# Reading a minibinder's interface with a Streptomyces protein

The target, a peptidoglycan-binding domain-containing protein from Streptomyces: MKTIRLPRVKAAVVTAGLAATLLGGTVVNAPTASAATPTCSKFKKVANGTNSYAWVPASSAGSTACQLTTGNSSTAVSTLQFTLNKCYGPERGNSGWNLGIDITVDGEFGSQTKSALKKVQQALKDSGYYDGAVDGIYGPKTSRAMHHRQYYQSNNRFDSCFRVLA

The starting design, an 88-residue minibinder: MKVSEEDIDELIGLTQMLGEEVKKNPNSPSKSMTYLLKKINEIIEANPELFKELKEKLKKNMGIELKAEKDGISLTFDIDGEKIKVEN

Co-folded model of the target and the binder:
């Protein structure tokens, strides 16, 4: 048995509560129904038929129609980074593509994540699955075009990579 | 504080995803794994009654074992018969 010890991490997240008190709280993030695309801040289970499911970035309201870009920091970013590695890196599934992606899964949307996402967007565009900009922004069009790592419902083992939101 | 079923699913999903990253890099776990252990510990400290439920659900999910340790928690992953323990 191999044991891995992690460095101690202190009270990092006190600031998360402050973001919720919101500045001015009026408008900038108003949950109005208009055209504003919310930021992905977590992830959710999305069923693919009765046999499989995937973990997909989602807004706090549970919508998979959300956005991630440079500077975002959350478990939604961790989920995106995981997806990039597992469906577009050397460990691709049955239907994934090896684009050589192997980035740090740290929950911080930085230059590594942006560069990896651009490669994926370009490959999806070349294959006819994506018609948006190759801009390194994870938005609703990108999320629908991307493969996500799927698991069997029965045993929670890796199934494949699949475009579960298409 | 109330912890919803969706919150529990999020923890399980994050554990599952990051556990697969441990298999890829068994000697150098990510900062996200550190965050996961801290978050699980915080939830259990605030909601001790959830420990048994979370332990059972994690074990059901790819045989991931959650244990209480003296100063925190540990997760043990069973990857193709090899056990890898991560603790803080």
């Amino acid at each position: 048995m191999k044991t891995i010890r992690l460095p101690r991490v202190k009270a990092a997240v006190v600031t998360a509560g402050l973001a919720a008190t919101l500045l001015g709280g009026t408008v900038v993030n108003a949950p109005t129904a208009s055209a504003a695309t919310p930021t992905c801040s977590k992830f959710k289970k999305v069923a693919n038929g009765t046999n499989s499911y995937a973990w997909v970035p989602a807004s706090s309201a549970g919508s998979t129609a959300c956005q991630l870009t440079t500077g975002n920091s959350s478990t939604a970013v961790s989920t995106l980074q995981f997806t990039l590695n597992k469906c577009y890196g050397p460990e691709r599934g049955n239907s994934g593509w090896n684009l050589g992606i192997d980035i740090t899964v740290d929950g911080e949307f930085g230059s590594q994540t942006k560069s990896a996402l651009k490669k994926v967007q370009q490959a999806l565009k070349d294959s006819g699955y994506y018609d948006g900009a190759v801009d390194g922004i994870y938005g609703p069009k990108t999320s629908r075009a991307m493969h996500h790592r799927q698991y069997y419902q029965s045993n929670n083992r890796f199934d494949s990579c699949f475009r579960v939101l298409a | 504080m109330k912890v919803s079923e969706e919150d529990i699913d999020e923890l399980i999903g994050l554990t599952q995803m990051l556990g697969e990253e441990v298999k890829k890099n068994p000697n150098s776990p990510s900062k996200s794994m550190t965050y996961l252990l801290k978050k699980i510990n915080e939830i259990i400290e605030a909601n001790p009654e959830l420990f048994k439920e979370l332990k059972e659900k994690l074990k059901k999910n790819m045989g991931i074992e959650l244990k209480a340790e003296k100063d925190g928690i540990s997760l043990t992953f069973d990857i193709d018969g090899e056990k890898i323990k991560v603790e803080n």

The site has two main parts. Binder helix 1 lies across the target's Phe43, Trp55, Phe82 and Tyr151, with charged residues nearby. Binder strand 3 pairs with the target's N-terminal strand, while helix 2 reaches both that segment and the target's loop around Val105.

All structures and effects here come from computation, and none has been confirmed by experiment. Each mutant alters the binder and is compared with the working design, the best so far.

## Helix 1 and its neighbours

Is L14E/V22S likely to reinforce the interaction with the target?

Result: No, it likely undermines it. Like the original leucine, Glu14 packs against the target's Phe43, but it puts a charge beside that ring. Ser22 gives up valine's faint contact with the target's Ile4, and binder Val86 also loses Ile4. Either change could be responsible.

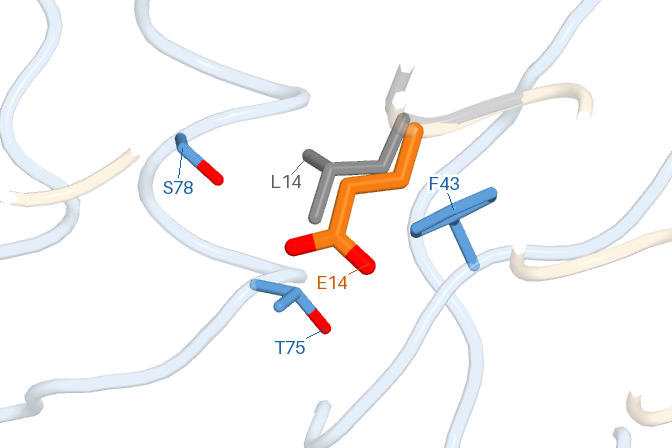
L14E near the target's Phe43, Thr75 and Ser78, with the old side chain gray, the new one orange and target residues blue. Dashes in these pictures mark polar contacts in a single prediction; the description keeps to bonds found in a majority of the models.

Does E20L/N61L tend to improve or spoil binding?

Result: It tends to spoil predicted binding, and no reliable pose emerges. Binder Glu20 forms a salt bridge with the target's Arg149 and a hydrogen bond with Tyr151, neither of which a leucine side chain can make. That is a plausible cause, although binder Asn61, which rests against the target's Asn156, changes too.

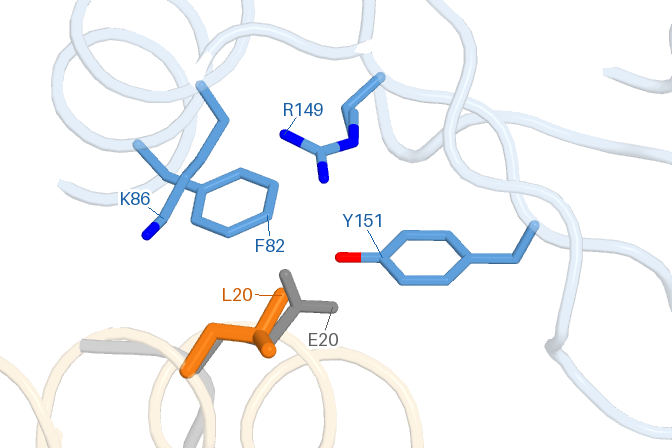
E20L with the target's Phe82, Lys86, Arg149 and Tyr151.

Does L14D/S30G outperform the working design?

Result: No, it is predicted to underperform badly, and its placement is uncertain. Aspartate is short, charged and poor at forming helices, so it seems ill suited to replace leucine against the target's Phe43. Glycine also removes the hydroxyl through which binder Ser30 bonds to the backbone of the target's Val105.

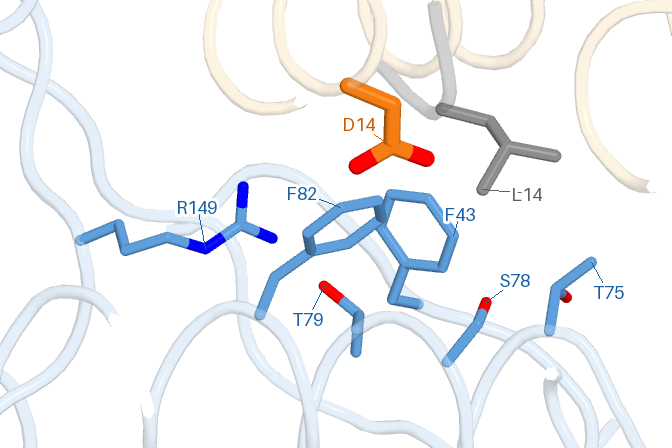
L14D with target residues including Phe43, Thr79 and Phe82.

Is G13S/T34E likely to strengthen the interaction?

Result: No, it likely weakens it, leaving no dependable pose. Binder Gly13 just grazes the target's Phe43 and Trp55, and Thr34 sits against the target's Val9. Both changes add bulk and polarity beside hydrophobic groups, which may explain the setback.

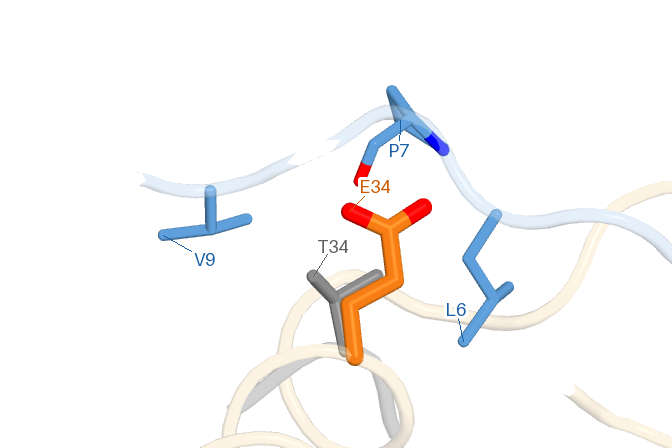
T34E, laid onto the earlier design's pose, with the target's Leu6, Pro7 and Val9.

## Strand 3 and the helix faces

Does G13A/V86A help or harm binding?

Result: It tends to harm predicted binding. Ala13 packs on the target's Phe43 and Trp55 more fully than glycine does, but binder Met17 loses the target's Thr79. In strand 3, Ala86 scarcely reaches the target's Ile4 and Leu6, which valine covers. The cost could come from that thinner packing or from crowding at position 13.

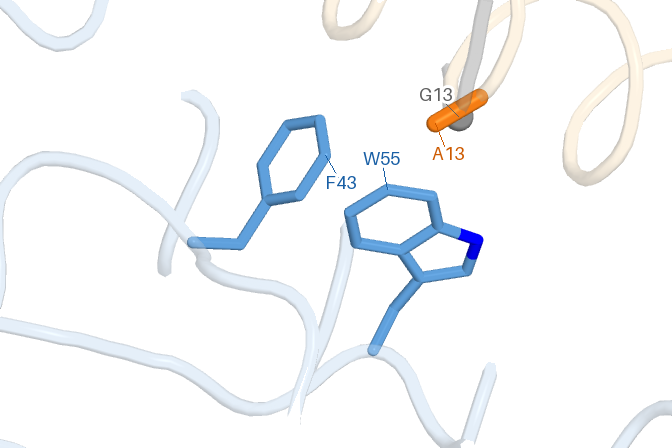
G13A with the target's Phe43 and Trp55.

Does Q16A/K38A bind better than the working design?

Result: No, it is predicted to bind less well. Binder Gln16 hydrogen-bonds to the target's Tyr53, Trp55 and Asn156 backbone and packs on Tyr151. Alanine keeps none of this, and binder Glu20 also loses Tyr151. Ala38 still touches the target's Val9, so position 16 is the likelier source of the drop.

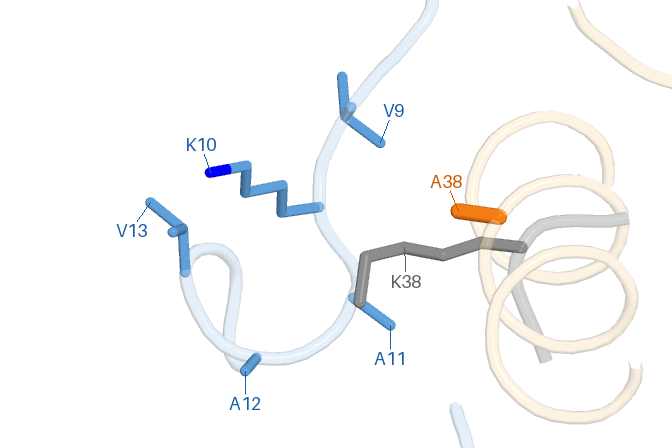
K38A with the target's Val9 through Val13.

Is the interaction likely to be reinforced by S32L/I84E?

Result: No, its strength is likely left about as it is, though the pose differs. Leu32 loses serine's hydrogen bond to the target's Gly107 backbone. Glu84 leaves the target's Ile4 and lies loosely near Glu91, Arg149 and Phe158. Because the binder moves, this says little about what the original pose tolerates. Neither change is kept.

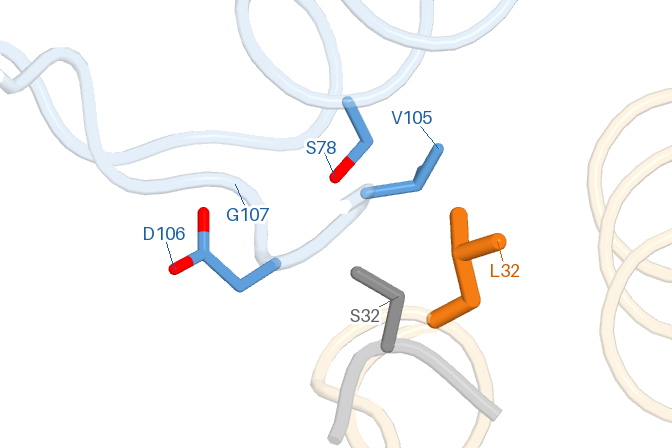
S32L with the target's Ser78, Val105, Asp106 and Gly107.

Does L14H/K38H tend to improve binding or spoil it?

Result: It tends to spoil it in the prediction. His14 still meets the target's Phe43, while His38 trades the target's Val9 and Lys10 for Val14. Every mutant with a more polar residue at position 14 has fared worse, suggesting a preference for leucine, although each carries another change.

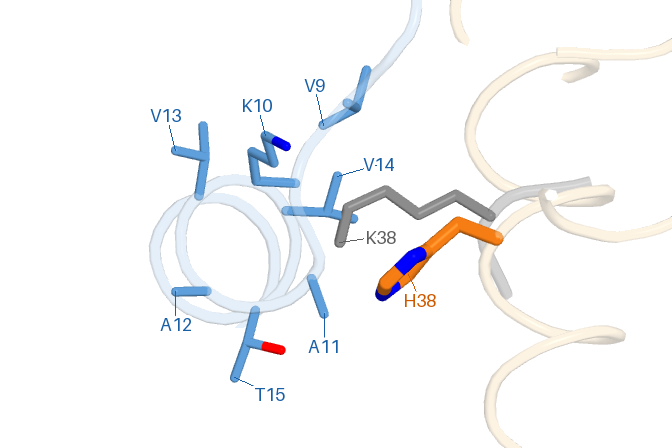
K38H with the target's Val9 through Thr15.

Does M17I/L18N outperform the working design?

Result: No, it is expected to underperform. Binder Met17 stretches among the target's Phe43, Trp55, Thr79 and Phe82, whereas the shorter, branched isoleucine reaches only the phenylalanines. Asn18 loses leucine's light touch on the target's Val105, and binder Glu21 loses its salt bridge to the target's Lys86. Poorer filling of the aromatic patch is a reasonable explanation.

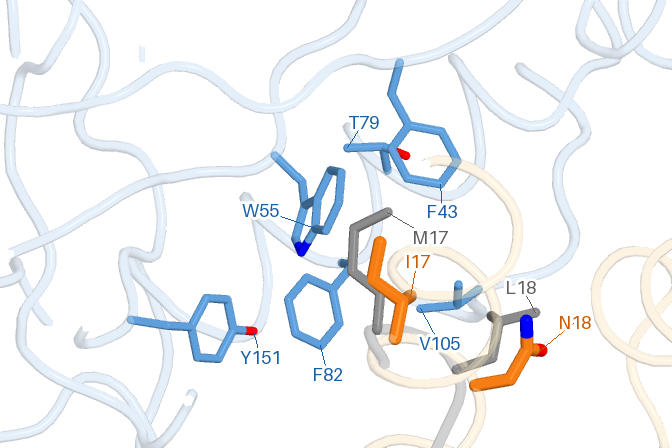
M17I/L18N with target residues including Phe43, Trp55, Phe82 and Val105.

## Helix 2 and the edge of the aromatic patch

Is K38Q/E45Q likely to reinforce the interaction?

Result: Yes, it is likely reinforced, and this mutant becomes the working design. Gln38 only brushes the target's Val9, where lysine packs against Val9 and Lys10. Position 45 has no lasting contact before or after, and binder Tyr35 gains the target's Val14. Removing a positive charge near the target's Lys10 might help, but the mutants with alanine or histidine at position 38 also remove it and fare worse, so the cause remains open.

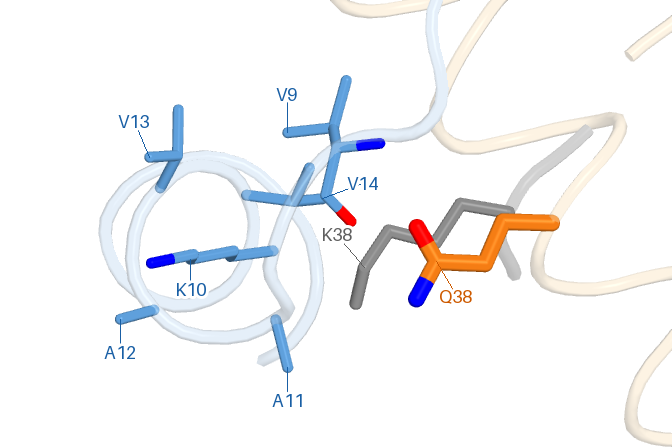
K38Q with the target's Val9 through Val14.

Does Q16W/E82M help or harm binding?

Result: It helps predicted binding greatly, and both changes carry forward. Trp16 gives up glutamine's hydrogen bonds, instead bonding to the target's Tyr151 and packing against Tyr151 and Asn156. Binder Glu10 and Leu14 gain the target's Thr75. Met82, like the glutamate before it, hardly meets the target's Lys2. The contacts shift more at position 16, but that does not show which change matters.

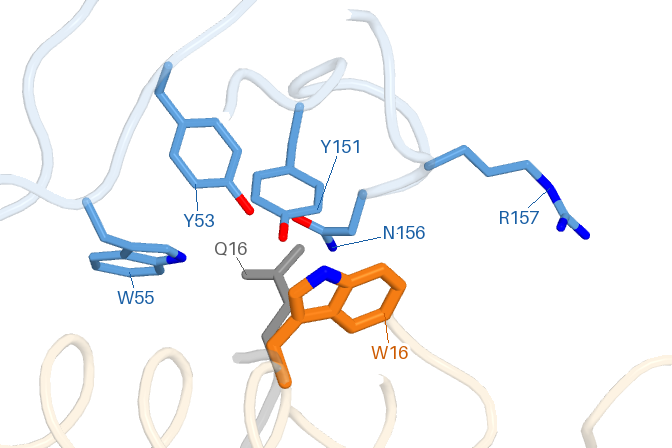
Q16W with the target's Tyr53, Trp55, Tyr151 and Asn156.

Does D9N/E42R bind better than the working design?

Result: No, they are predicted to perform alike, so the working design stays. Both aspartate and asparagine at position 9 only skim the target's Trp55, and Arg42 loses glutamate's marginal contact with the target's Val14. These positions seem peripheral enough to tolerate this shift in charge.

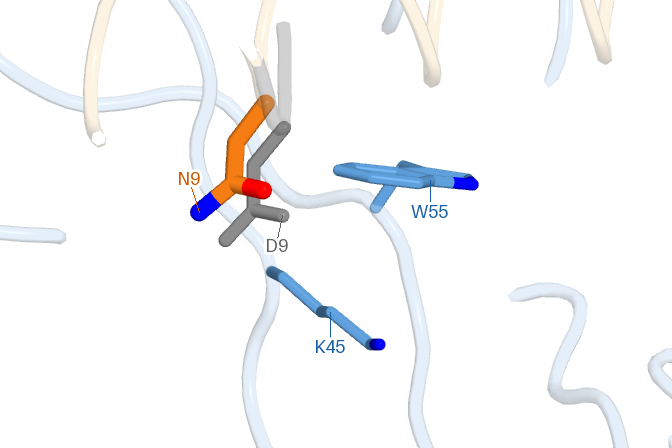
D9N with the target's Lys45 and Trp55.

Is K31R/Y35N likely to strengthen the interaction?

Result: No, it likely weakens it. In the working design, binder Tyr35 now hydrogen-bonds to the target's Ser78 and lies along Val105, Asp106 and Gly107. The smaller asparagine retains only Asp106. Arg31 settles against the target's Thr104, which lysine merely grazes, but this apparently cannot make up for the missing ring.

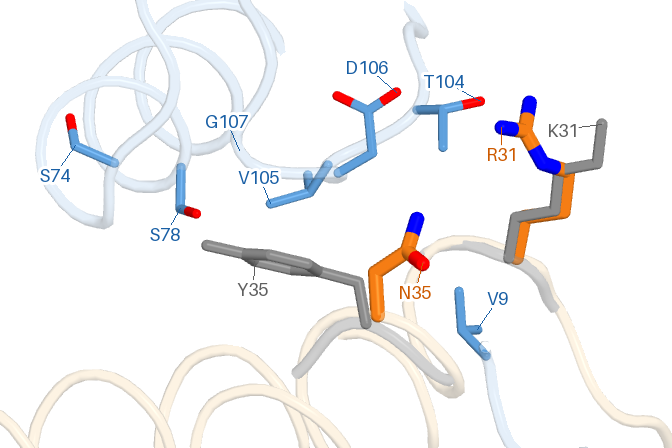
K31R/Y35N with target residues including Ser78 and Thr104 through Gly107.

## The strand pairing and helix 1

Does K83R/I84R tend to improve or spoil binding?

Result: It tends to spoil predicted binding severely. Binder Lys83 pairs its backbone with the target's Lys2, and Ile84 packs against the target's Ile4. Neither arginine holds a steady contact, the pose shifts, and helix 1 loses its contacts with the target's Thr75. Putting a positive charge at hydrophobic position 84, beside an already basic target strand, may disrupt the pairing.

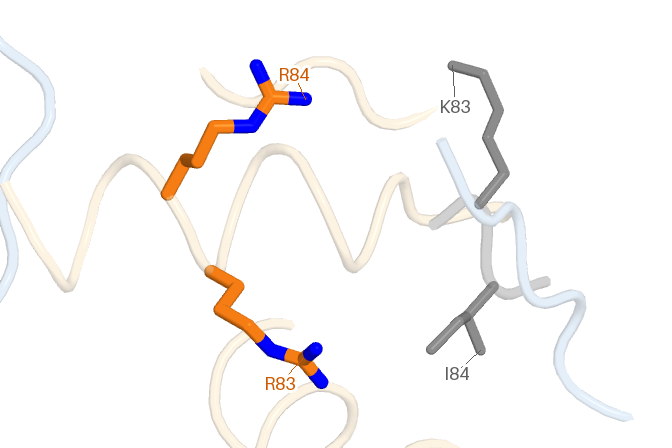
K83R/I84R, with the old binder laid onto the new pose and no target residue close enough to draw.

Does T15V/W16Q outperform the working design?

Result: Yes, it is predicted to outperform it and takes its place. The restored Gln16 again bonds to the target's Tyr53, Trp55 and Asn156 backbone, replacing tryptophan's bond to Tyr151. Binder Met62 and Asn88 gain the target's Asn156 and Arg8, respectively. Position 15 makes no stable contact as threonine or valine, so any effect there is probably indirect. The earlier advance thus survives without tryptophan, hinting that Met82 contributes, though the contacts do not show how.

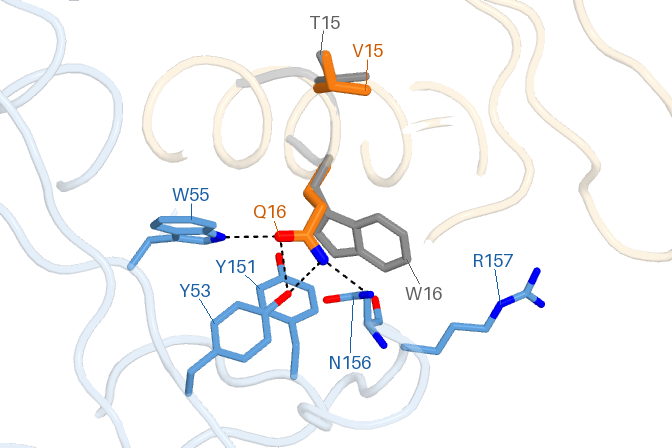
T15V/W16Q with the target's Tyr53, Trp55, Tyr151 and Asn156.

Is the interaction likely to be reinforced by D9F/N88W?

Result: No, it is likely undermined. Phe9 packs on the target's Trp55 and Trp88 on the target's Arg8, but the smaller residues already do so in the working design. Meanwhile, binder Glu21 and Lys24 lose their salt bridges to the target's Lys86 and Glu91. The added bulk may nudge helix 1 away from those partners.

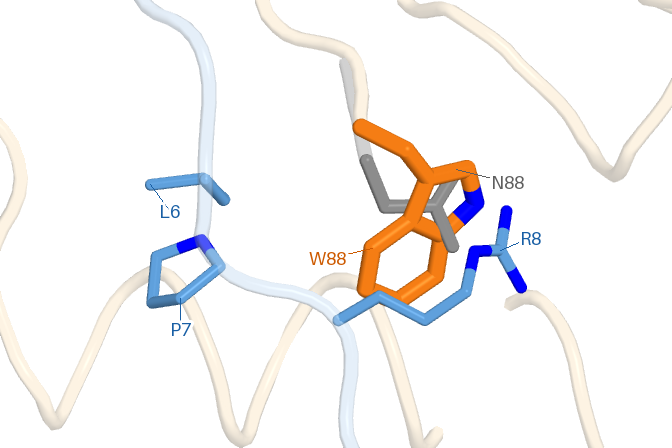
N88W with the target's Leu6, Pro7 and Arg8.

Does V22W/E87D help or harm binding?

Result: It harms predicted binding substantially. Binder Glu87 forms a salt bridge with the target's Arg5 and backbone bonds with Ile4 and Leu6, whereas Asp87 keeps only its packing on the target's Thr3. Trp22 presses against the target's Lys2 and Ile4, and binder Lys83 and Ile84 lose those same partners. Tryptophan may wedge the strands apart, or aspartate, short and poorly suited to strands, may loosen them.

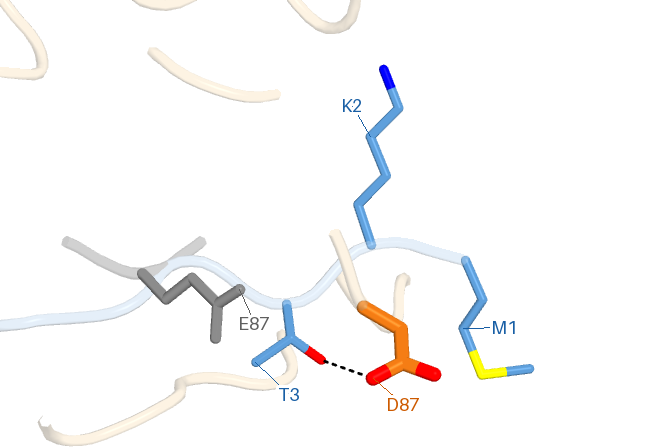
E87D, with the old binder laid onto the new pose, near the target's Met1, Lys2 and Thr3.

## What this target wants

The best design overall carries T15V/K38Q/E45Q/E82M: MKVSEEDIDELIGLVQMLGEEVKKNPNSPSKSMTYLLQKINEIIQANPELFKELKEKLKKNMGIELKAEKDGISLTFDIDGMKIKVEN

Its interface is modelled with confidence, and it is predicted to bind far better than the starting design.

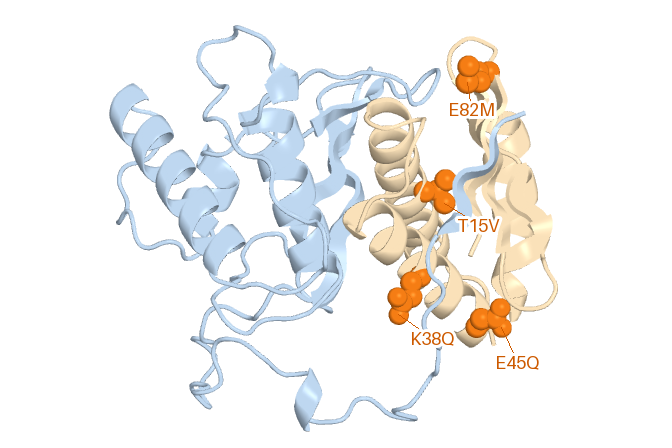
The final complex, with the target pale blue, the binder pale orange and side chains that differ from the start as orange spheres.

Since changes come in pairs, preferences at single positions are inferences. On binder helix 1, the predictions favor leucine at 14 and a long, flexible methionine at 17 against the target's aromatic patch, with glycine retained at 13. Around them, Gln16 supplies hydrogen bonds, while Glu20, Glu21 and Lys24 complement the target's Arg149, Lys86 and Glu91/Asp102. On helix 2, they favor tyrosine at 35, spanning the target's Ser78 and Val105 loop.

On binder strand 3, they favor continuous backbone pairing, hydrophobic Ile84 and Val86 against the target's Ile4 and Leu6, and a glutamate at 87 long enough to reach the target's Arg5. The retained Val15, Gln38, Gln45 and Met82 are all uncharged and make little direct contact.

The predictions argue against polar replacements at 14, shrinking the side chains at 16, 17, 35 or 86, losing the charge at 20, arginines at 83 and 84 together, and bulky rings at 9, 22 or 88.